Antibody Fv variants against a Staphylococcus aureus LPXTG surface protein

The starting design was an antibody Fv that sat across a largely helical part of an LPXTG surface protein from Staphylococcus aureus, using both its heavy chain (HC) and its light chain (LC). All structures and binding effects described here came from computation, and none is an experimental result.

Target sequence: MQKLKRAKNAEIAKIEAIQPATTTKDDAKQAITTKANERKAAIAQTQDITAEEIAAANADVDNAVTQANSNIEAANSQNDVDQAKTTGETSIDQVTQQLIKKQLHVMKSQQF

Starting design: VH: EVQLVESGGGLVQPGGSLRLSCAASGFTVSKFYMSWVRQAPGKGLEWVSLISSKGSKIYYADSVKGRFTISRDNSKNTLYLQMNSLRAEDTAVYYCARVRKIILFYIIDVWGQGTLVTVSS VL: DIQMTQSPSSLSASVGDRVTITCQASQDIYGNLNWYQQKPGKAPKLLIYDADVLQTGVPSRFSGSGSGTDFTFTISSLQPEDIATYYCQQGYSVPLTFGQGTKVEIK

Structure prediction before any mutation:
Amino acid sequence: MQKLKRAKNAEIAKIEAIQPATTTKDDAKQAITTKANERKAAIAQTQDITAEEIAAANADVDNAVTQANSNIEAANSQNDVDQAKTTGETSIDQVTQQLIKKQLHVMKSQQF
Amino acid sequence: EVQLVESGGGLVQPGGSLRLSCAASGFTVSKFYMSWVRQAPGKGLEWVSLISSKGSKIYYADSVKGRFTISRDNSKNTLYLQMNSLRAEDTAVYYCARVRKIILFYIIDVWGQGTLVTVSS
Amino acid sequence: DIQMTQSPSSLSASVGDRVTITCQASQDIYGNLNWYQQKPGKAPKLLIYDADVLQTGVPSRFSGSGSGTDFTFTISSLQPEDIATYYCQQGYSVPLTFGQGTKVEIK
Repeated sequence: MQKLKRAKNAEIAKIEAIQPATTTKDDAKQAITTKANERKAAIAQTQDITAEEIAAANADVDNAVTQANSNIEAANSQNDVDQAKTTGETSIDQVTQQLIKKQLHVMKSQQF
Repeated sequence: EVQLVESGGGLVQPGGSLRLSCAASGFTVSKFYMSWVRQAPGKGLEWVSLISSKGSKIYYADSVKGRFTISRDNSKNTLYLQMNSLRAEDTAVYYCARVRKIILFYIIDVWGQGTLVTVSS
Repeated sequence: DIQMTQSPSSLSASVGDRVTITCQASQDIYGNLNWYQQKPGKAPKLLIYDADVLQTGVPSRFSGSGSGTDFTFTISSLQPEDIATYYCQQGYSVPLTFGQGTKVEIK
């Protein structure tokens, strides 16, 4: 009974040693939040954008944050945390990049 | 026709000051970000400063921070660059530039002809 | 800060040749890259914005492509009036940064 319990505790300690520290996951989530807030601020300050477009873009940012945080929490290694963070930051950046494309199309059509 | 015309360049000794002006015509400057970009003789383009359409956001290249001050007077359709504590490495043609900001994307779509600043003993 | 590296520094080509200039960003800038032409003794002029969109009034022999970190500028058939220095510039973040330029000459 005690010998098996000690072996189980040693195996649990090995598993816990290979998982990322909670501080590392918290840092990744903070980076996601920071990026999201920067992008929402840029969207809100854009000229010639409708309230409907702002709301839709902010919802897309929120969805990207939720997915990124879920992926970060599920990570089982430092490499997986870093990958989830980078993928999340890219997804958030893509929201503003899609808006840039739309606004540039409007700008070009108005030059004629 | 859209134009930017710089003035105020000249010869100045190290440690001196100059004030550059940029007169805009053919468009309303208050709708745009504005920038200064410089080019040392025989060298490439170097961004110097950027100011938002209302003047609430101002940015400087590290090489000029604390020495140069960008400003605008939207009622006169004019951009300024106050250059203090000038150094030999500030010698360049200074271009006034109109900038479109599309979300986080910056495009310089109009350039002036430039004004030469020479900093020499 | 985002560094922009152009290649080549200079080139010489014949009228009618295809000319290609590359530009590499030190980090992902998506498509947020502009190309400028500076003819000798003149101010720069915007040719292409957002990697591949031709500015109004620019001849169709000029084109751009790329995204992320690697970008290409092409003149499909070089003309005598295309003698200039060409600059890429990332418009993704402040400080705005330029490539070092590519001088294009006629043989």

Numbering runs sequentially along each chain. Antibody residues are marked HC or LC, and unmarked residues belong to the target.

In CDR-H3, HC Ile102, HC Ile103, HC Leu104 and HC Phe105 lay against a mostly nonpolar surface that included Ala42, Leu99, Ile100 and Leu104. LC Tyr30 and LC Tyr92 hydrogen-bonded to Asp93, LC Asn32 did the same with Gln97, and LC Asp50 formed a salt bridge with Lys101. LC Tyr49 covered Leu104 and Met107, while LC Thr56 reached Gln111 and Phe112 at the target's C-terminus. Each variant was built on and compared with the template, meaning the best design up to that point.

The first variant had leucine in place of HC Ile103 and aspartate in place of LC Thr56, and its predicted binding was much weaker. The leucine kept most of the CDR-H3 contacts but met Ile43 instead of Ala42. The aspartate, in CDR-L2, exchanged a hydrogen bond to Gln111 for a salt bridge with Lys108. Moving the branch point of the HC side chain may have spoiled its fit, although the two effects could not be separated.

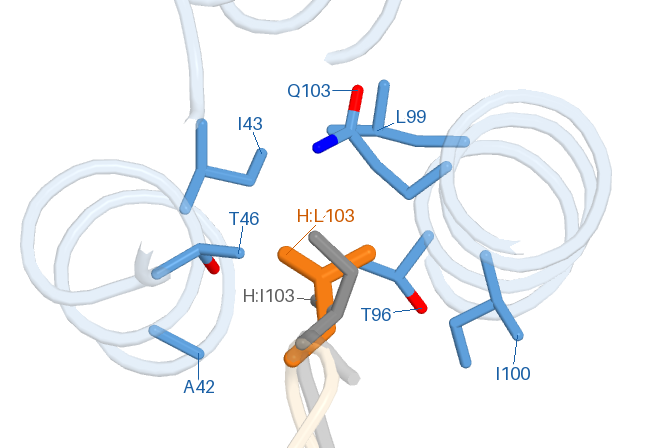
Leucine (new, orange) in place of HC Ile103 (old, gray), with the target's Ala42, Ile43, Leu99 and Ile100 in blue. Here and below, any dashes link polar atoms that lie close in one sampled model; only those that persist from model to model count as bonds in the text.

Arginine in place of both HC Lys31 and HC Leu104, with histidine in place of LC Tyr92, left predicted binding about the same. In CDR-H1, HC Arg31 gained a salt bridge with Asp48 and a backbone hydrogen bond to Gln47. However, HC Arg104 brought a positive charge close to Arg39, and LC His92 lacked the tyrosine's bond to Asp93. Gains and losses may have cancelled.

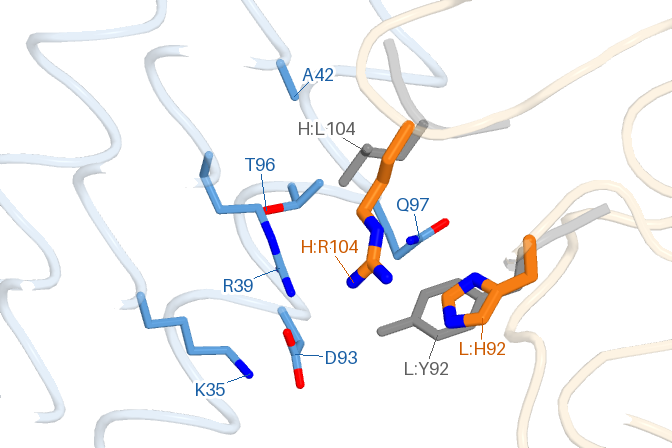
Arginine in place of HC Leu104 and histidine in place of LC Tyr92, near Arg39, Ala42, Asp93 and Gln97.

Leucine in place of HC Ile103, now with phenylalanine in place of both LC Gly31 and LC Tyr92, was strongly disfavored by the calculation. The complex could not be modelled reliably, so the new contacts were unknown. Chemically, LC Phe92 lacked the hydroxyl that had bonded to Asp93, and LC Phe31 added bulk where glycine had only brushed Gln97.

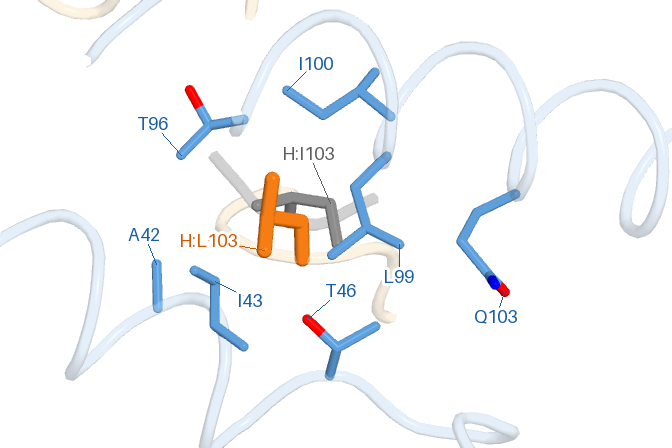
Leucine in place of HC Ile103, shown with Ala42, Ile43, Thr46, Leu99 and Ile100.

Phenylalanine in place of the framework residue LC Tyr49 had a positive predicted effect. Both rings lay against Leu104 and Met107, nonpolar partners with no use for a hydroxyl. Elsewhere, HC Tyr33 gained a hydrogen bond to Gln45 and HC Arg100 a salt bridge with Asp48, so the benefit may have come from a small shift of the whole interface. This variant became the template.

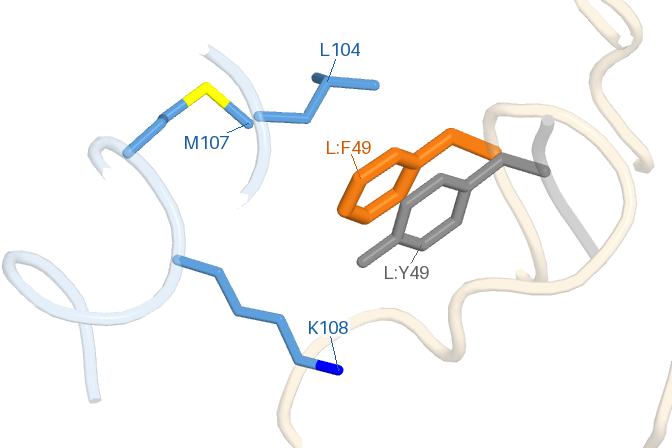
Phenylalanine in place of LC Tyr49, beside Leu104, Met107 and Lys108.

With asparagine in place of HC Arg100 and tyrosine in place of HC Phe105, the prediction hardly moved. The short, neutral asparagine lost the Asp48 salt bridge and only grazed Met107, while the tyrosine kept the ring contact with Ile100 and Leu104. The salt bridge was apparently dispensable here, unless the tyrosine made up for it.

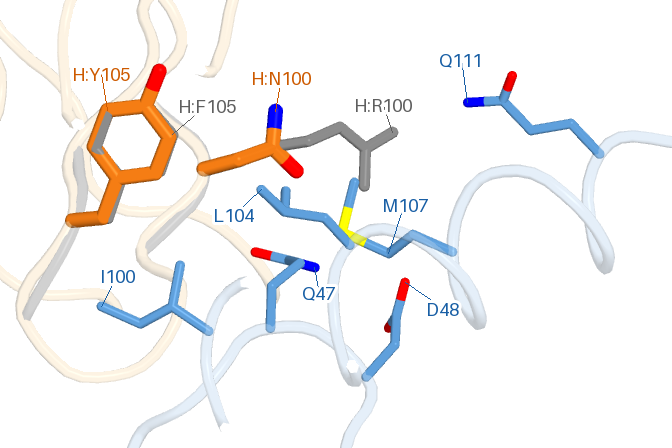
Asparagine in place of HC Arg100 and tyrosine in place of HC Phe105, with Asp48, Ile100, Leu104 and Met107.

Glutamine in place of HC Lys57 and histidine in place of LC Asn32 were together neutral in the calculation. In this template the CDR-H2 lysine was only in marginal contact with Gln45, as was its replacement. The histidine preserved the hydrogen bond to Gln97 and added packing against Gln97 and Ile100, while HC Leu104 lost touch with Ala42. Either polar side chain seemed able to serve Gln97.

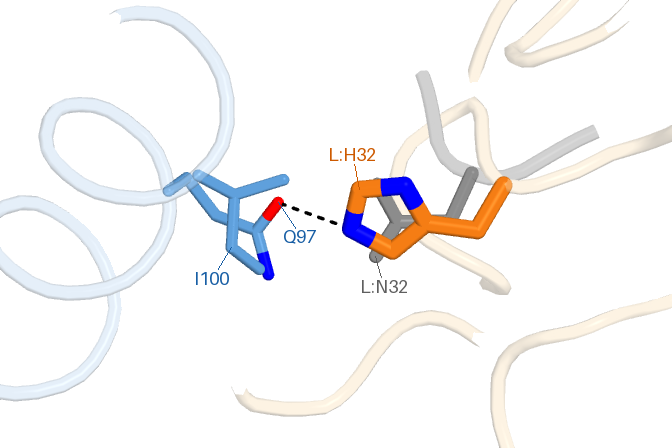
Histidine in place of LC Asn32, next to Gln97 and Ile100.

Predicted binding was weaker with valine in place of HC Ile103 and tyrosine in place of HC Phe105. Both kept their predecessors' partners, and the valine also met Thr96. Elsewhere, HC Ile102 lost Leu104, LC Asn32 lost its bond to Gln97, and the Asp48 salt bridge disappeared. Since the tyrosine had already appeared in a neutral variant, the likelier cause was the valine, which is one carbon shorter than isoleucine and may have filled the site less well.

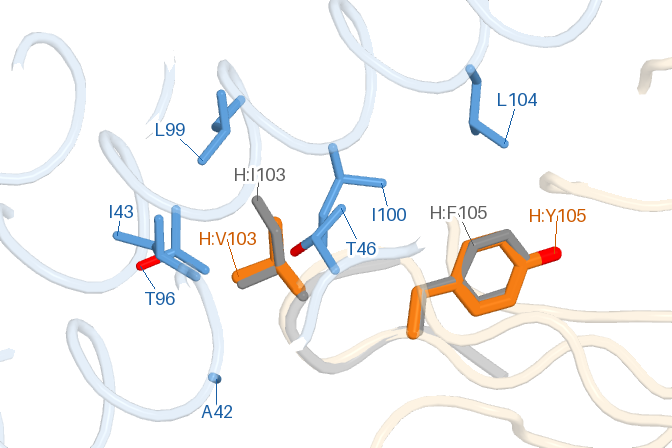
Valine in place of HC Ile103 and tyrosine in place of HC Phe105, with Ala42, Ile43, Leu99, Ile100 and Leu104.

Tryptophan in place of HC Tyr33, together with threonine in place of HC Lys57, was favored by the calculation. The tryptophan in CDR-H1 rested against Gln45, to which the tyrosine had hydrogen-bonded, while the threonine stayed as peripheral as the lysine. A broad ring covering the glutamine may have been worth more than an exposed hydrogen bond, though the tryptophan was never tested alone. Both substitutions entered the template.

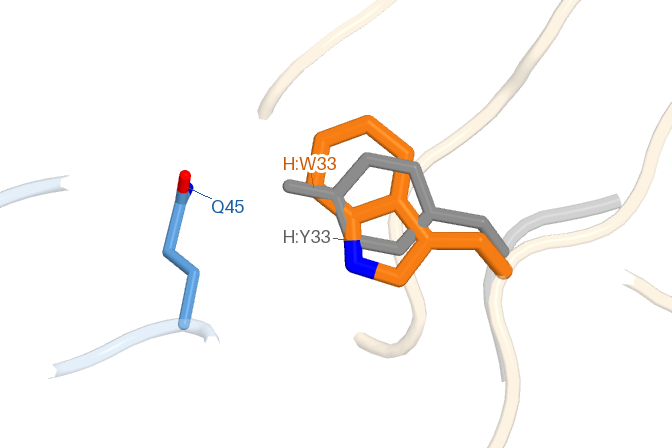
Tryptophan in place of HC Tyr33, beside Gln45.

The next variant had aspartate in place of LC Gly31, tyrosine in place of LC Phe49 and lysine in place of LC Gln55, and its predicted binding was stronger. The aspartate in CDR-L1 formed a salt bridge with Lys101, which glycine could not do. The restored tyrosine still covered Leu104 and Met107 and now reached Phe112. So did LC Lys55, where glutamine had made no lasting contact, along with LC Leu46 and HC Asp109. Charge pairing at Lys101 and enclosure of the Phe112 ring were both plausible sources of the gain. All three substitutions were carried forward.

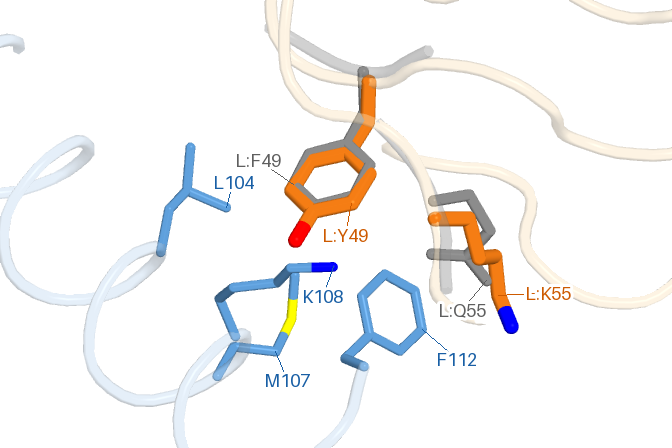
Tyrosine in place of LC Phe49 and lysine in place of LC Gln55, with Leu104, Met107 and Phe112.

Phenylalanine in place of LC Tyr30 and lysine in place of LC Thr56 made little predicted difference. Either ring lay against Gln97, and the tyrosine's early bond to Asp93 was already absent from this template. The lysine lost the threonine's hydrogen bond to Lys108 but still bonded to Gln111. It also kept the backbone-to-backbone bond with Phe112, which needs no particular side chain.

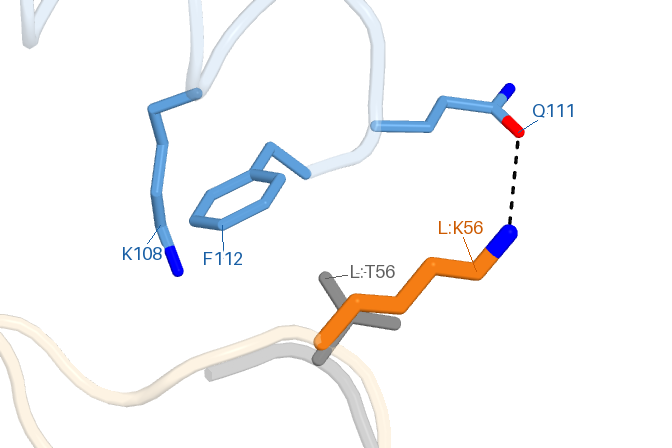
Lysine in place of LC Thr56, near Lys108, Gln111 and Phe112.

The predicted effect was strongly negative for leucine in place of HC Lys31, alanine in place of HC Ile102 and phenylalanine in place of HC Ile107. The leucine lost the backbone hydrogen bond that the lysine made to Gln47 in this template, and the alanine no longer reached Thr46 or Leu104. The phenylalanine, at a previously marginal CDR-H3 position, gained Leu104, Met107 and Phe112. HC Phe32 and HC Lys101 also let go of Gln47, suggesting that the added bulk did not repay a loosened hold on that target loop.

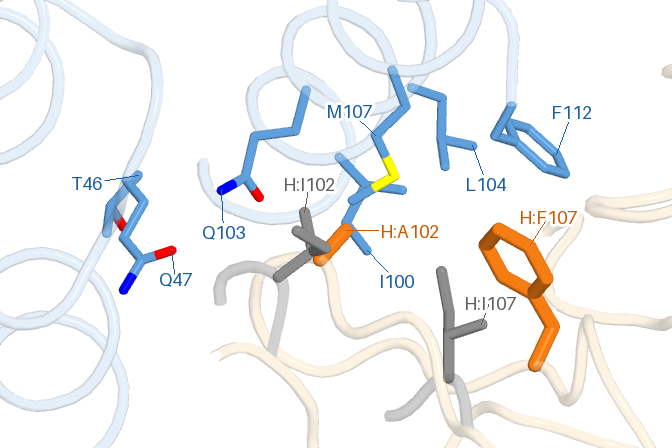
Alanine in place of HC Ile102 and phenylalanine in place of HC Ile107, with Thr46, Gln47, Leu104, Met107 and Phe112.

Arginine in place of HC Lys31, leucine in place of HC Phe32 and threonine in place of HC Ile107 gave much weaker predicted binding. This time the arginine only skimmed Gln47, with no salt bridge to Asp48. The leucine lost the phenylalanine's contact with Gln47, the threonine made no stable contact, and the backbone bond from HC Lys101 to Gln47 broke again. The aromatic ring may have helped hold that loop in position.

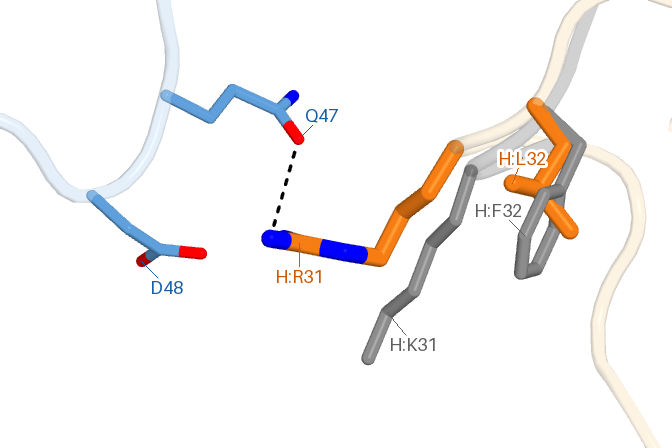
Arginine in place of HC Lys31 and leucine in place of HC Phe32, near Gln47 and Asp48, with the old binder laid onto the new pose.

The calculation heavily disfavored phenylalanine in place of HC Ile102 combined with leucine in place of HC Ile107. The phenylalanine gained Met107 but gave up Thr46 and Ile100, while the leucine reached Phe112. HC Lys31 and HC Phe32 both lost Gln47. Taken with the alanine variant, this suggested that isoleucine was well sized to span the gap from Thr46 to the helix bearing Ile100, although both variants also altered HC Ile107.

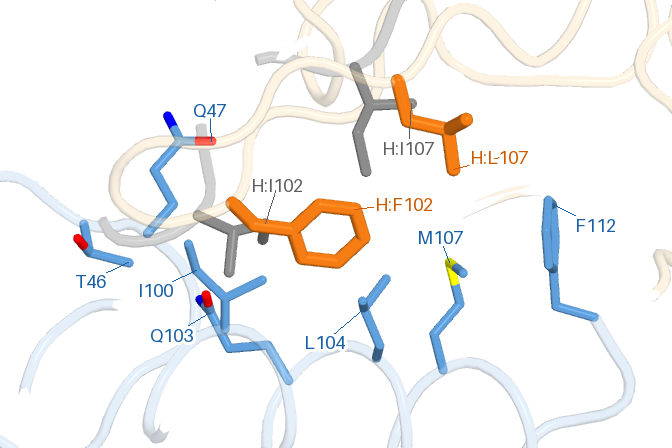
Phenylalanine in place of HC Ile102 and leucine in place of HC Ile107, with Thr46, Ile100, Met107 and Phe112.

With isoleucine in place of LC Tyr30 and leucine in place of LC Tyr49, predicted binding was far weaker. The isoleucine still met Gln97, but the leucine kept only Leu104 and lost Met107 and Phe112. HC Arg100 also lost Phe112, and HC Phe105 lost Leu104, despite a new salt bridge from LC Asp52 to Lys101. The smaller, nonaromatic side chain probably covered this broad patch poorly, though removing the LC Tyr30 ring may have contributed.

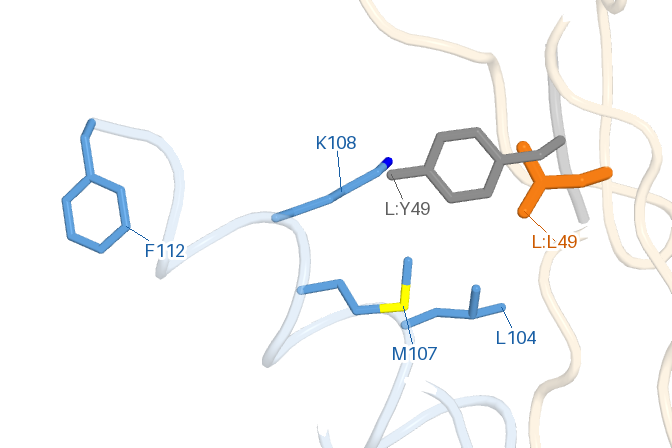
Leucine in place of LC Tyr49, with Leu104, Met107 and Phe112.

Arginine in place of HC Phe32 and glutamine in place of HC Ile103 had a large negative predicted effect. The arginine made only slight contact with Gln47, where the ring had rested. The glutamine hydrogen-bonded to the backbone of Ile43 but lost Ala42, and it put a polar amide among Ile43, Leu99 and Ile100. The new bond probably did not cover the cost of stripping water from that amide.

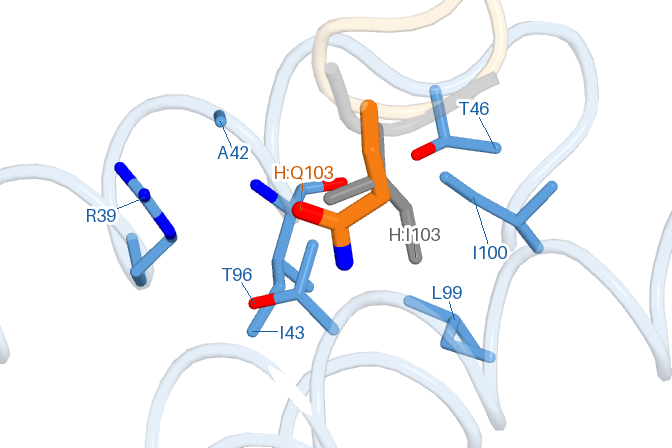
Glutamine in place of HC Ile103, among Ala42, Ile43, Leu99 and Ile100.

The best design overall was the template that introduced LC Asp31. It differed from the start by HC Trp33, HC Thr57, LC Asp31 and LC Lys55, with LC Tyr49 restored. Its predicted binding was much stronger than that of the starting design, and its interface was modelled with confidence.

Final design: VH: EVQLVESGGGLVQPGGSLRLSCAASGFTVSKFWMSWVRQAPGKGLEWVSLISSKGSTIYYADSVKGRFTISRDNSKNTLYLQMNSLRAEDTAVYYCARVRKIILFYIIDVWGQGTLVTVSS VL: DIQMTQSPSSLSASVGDRVTITCQASQDIYDNLNWYQQKPGKAPKLLIYDADVLKTGVPSRFSGSGSGTDFTFTISSLQPEDIATYYCQQGYSVPLTFGQGTKVEIK

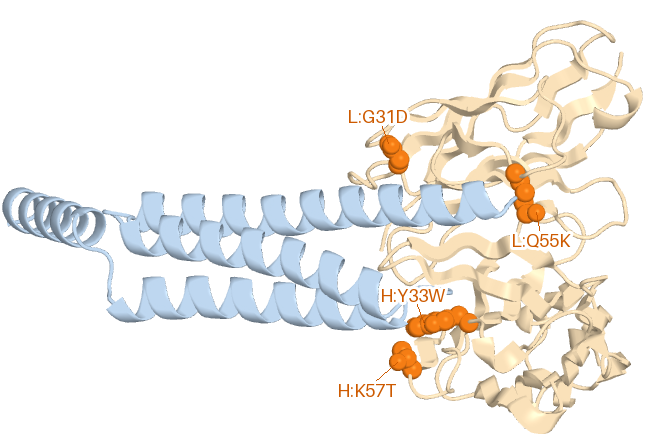
The final complex, with the target in pale blue, the binder in pale orange and the side chains that differ from the start as orange spheres.

For this target, the predictions favored a closely fitted hydrophobic CDR-H3. HC Ile103 lay against Ala42, Ile43, Leu99 and Ile100, HC Ile102 spanned Thr46 to Leu104, and an aromatic ring at HC 105 covered Ile100 and Leu104. Around this core they favored a ring at LC 49 over Leu104 and Met107, side chains such as LC Lys55 enclosing Phe112, acidic LC Asp31 and LC Asp50 facing Lys101, and a hydrogen-bonding residue at LC 32 for Gln97. On the other flank they favored HC Phe32 and backbone bonds holding Gln47, and probably tryptophan at HC 33 near Gln45. The changes to avoid were replacing either core isoleucine, even conservatively, removing the ring at HC 32 or LC 49, and disturbing the Gln47 contacts, although each was seen only alongside other substitutions.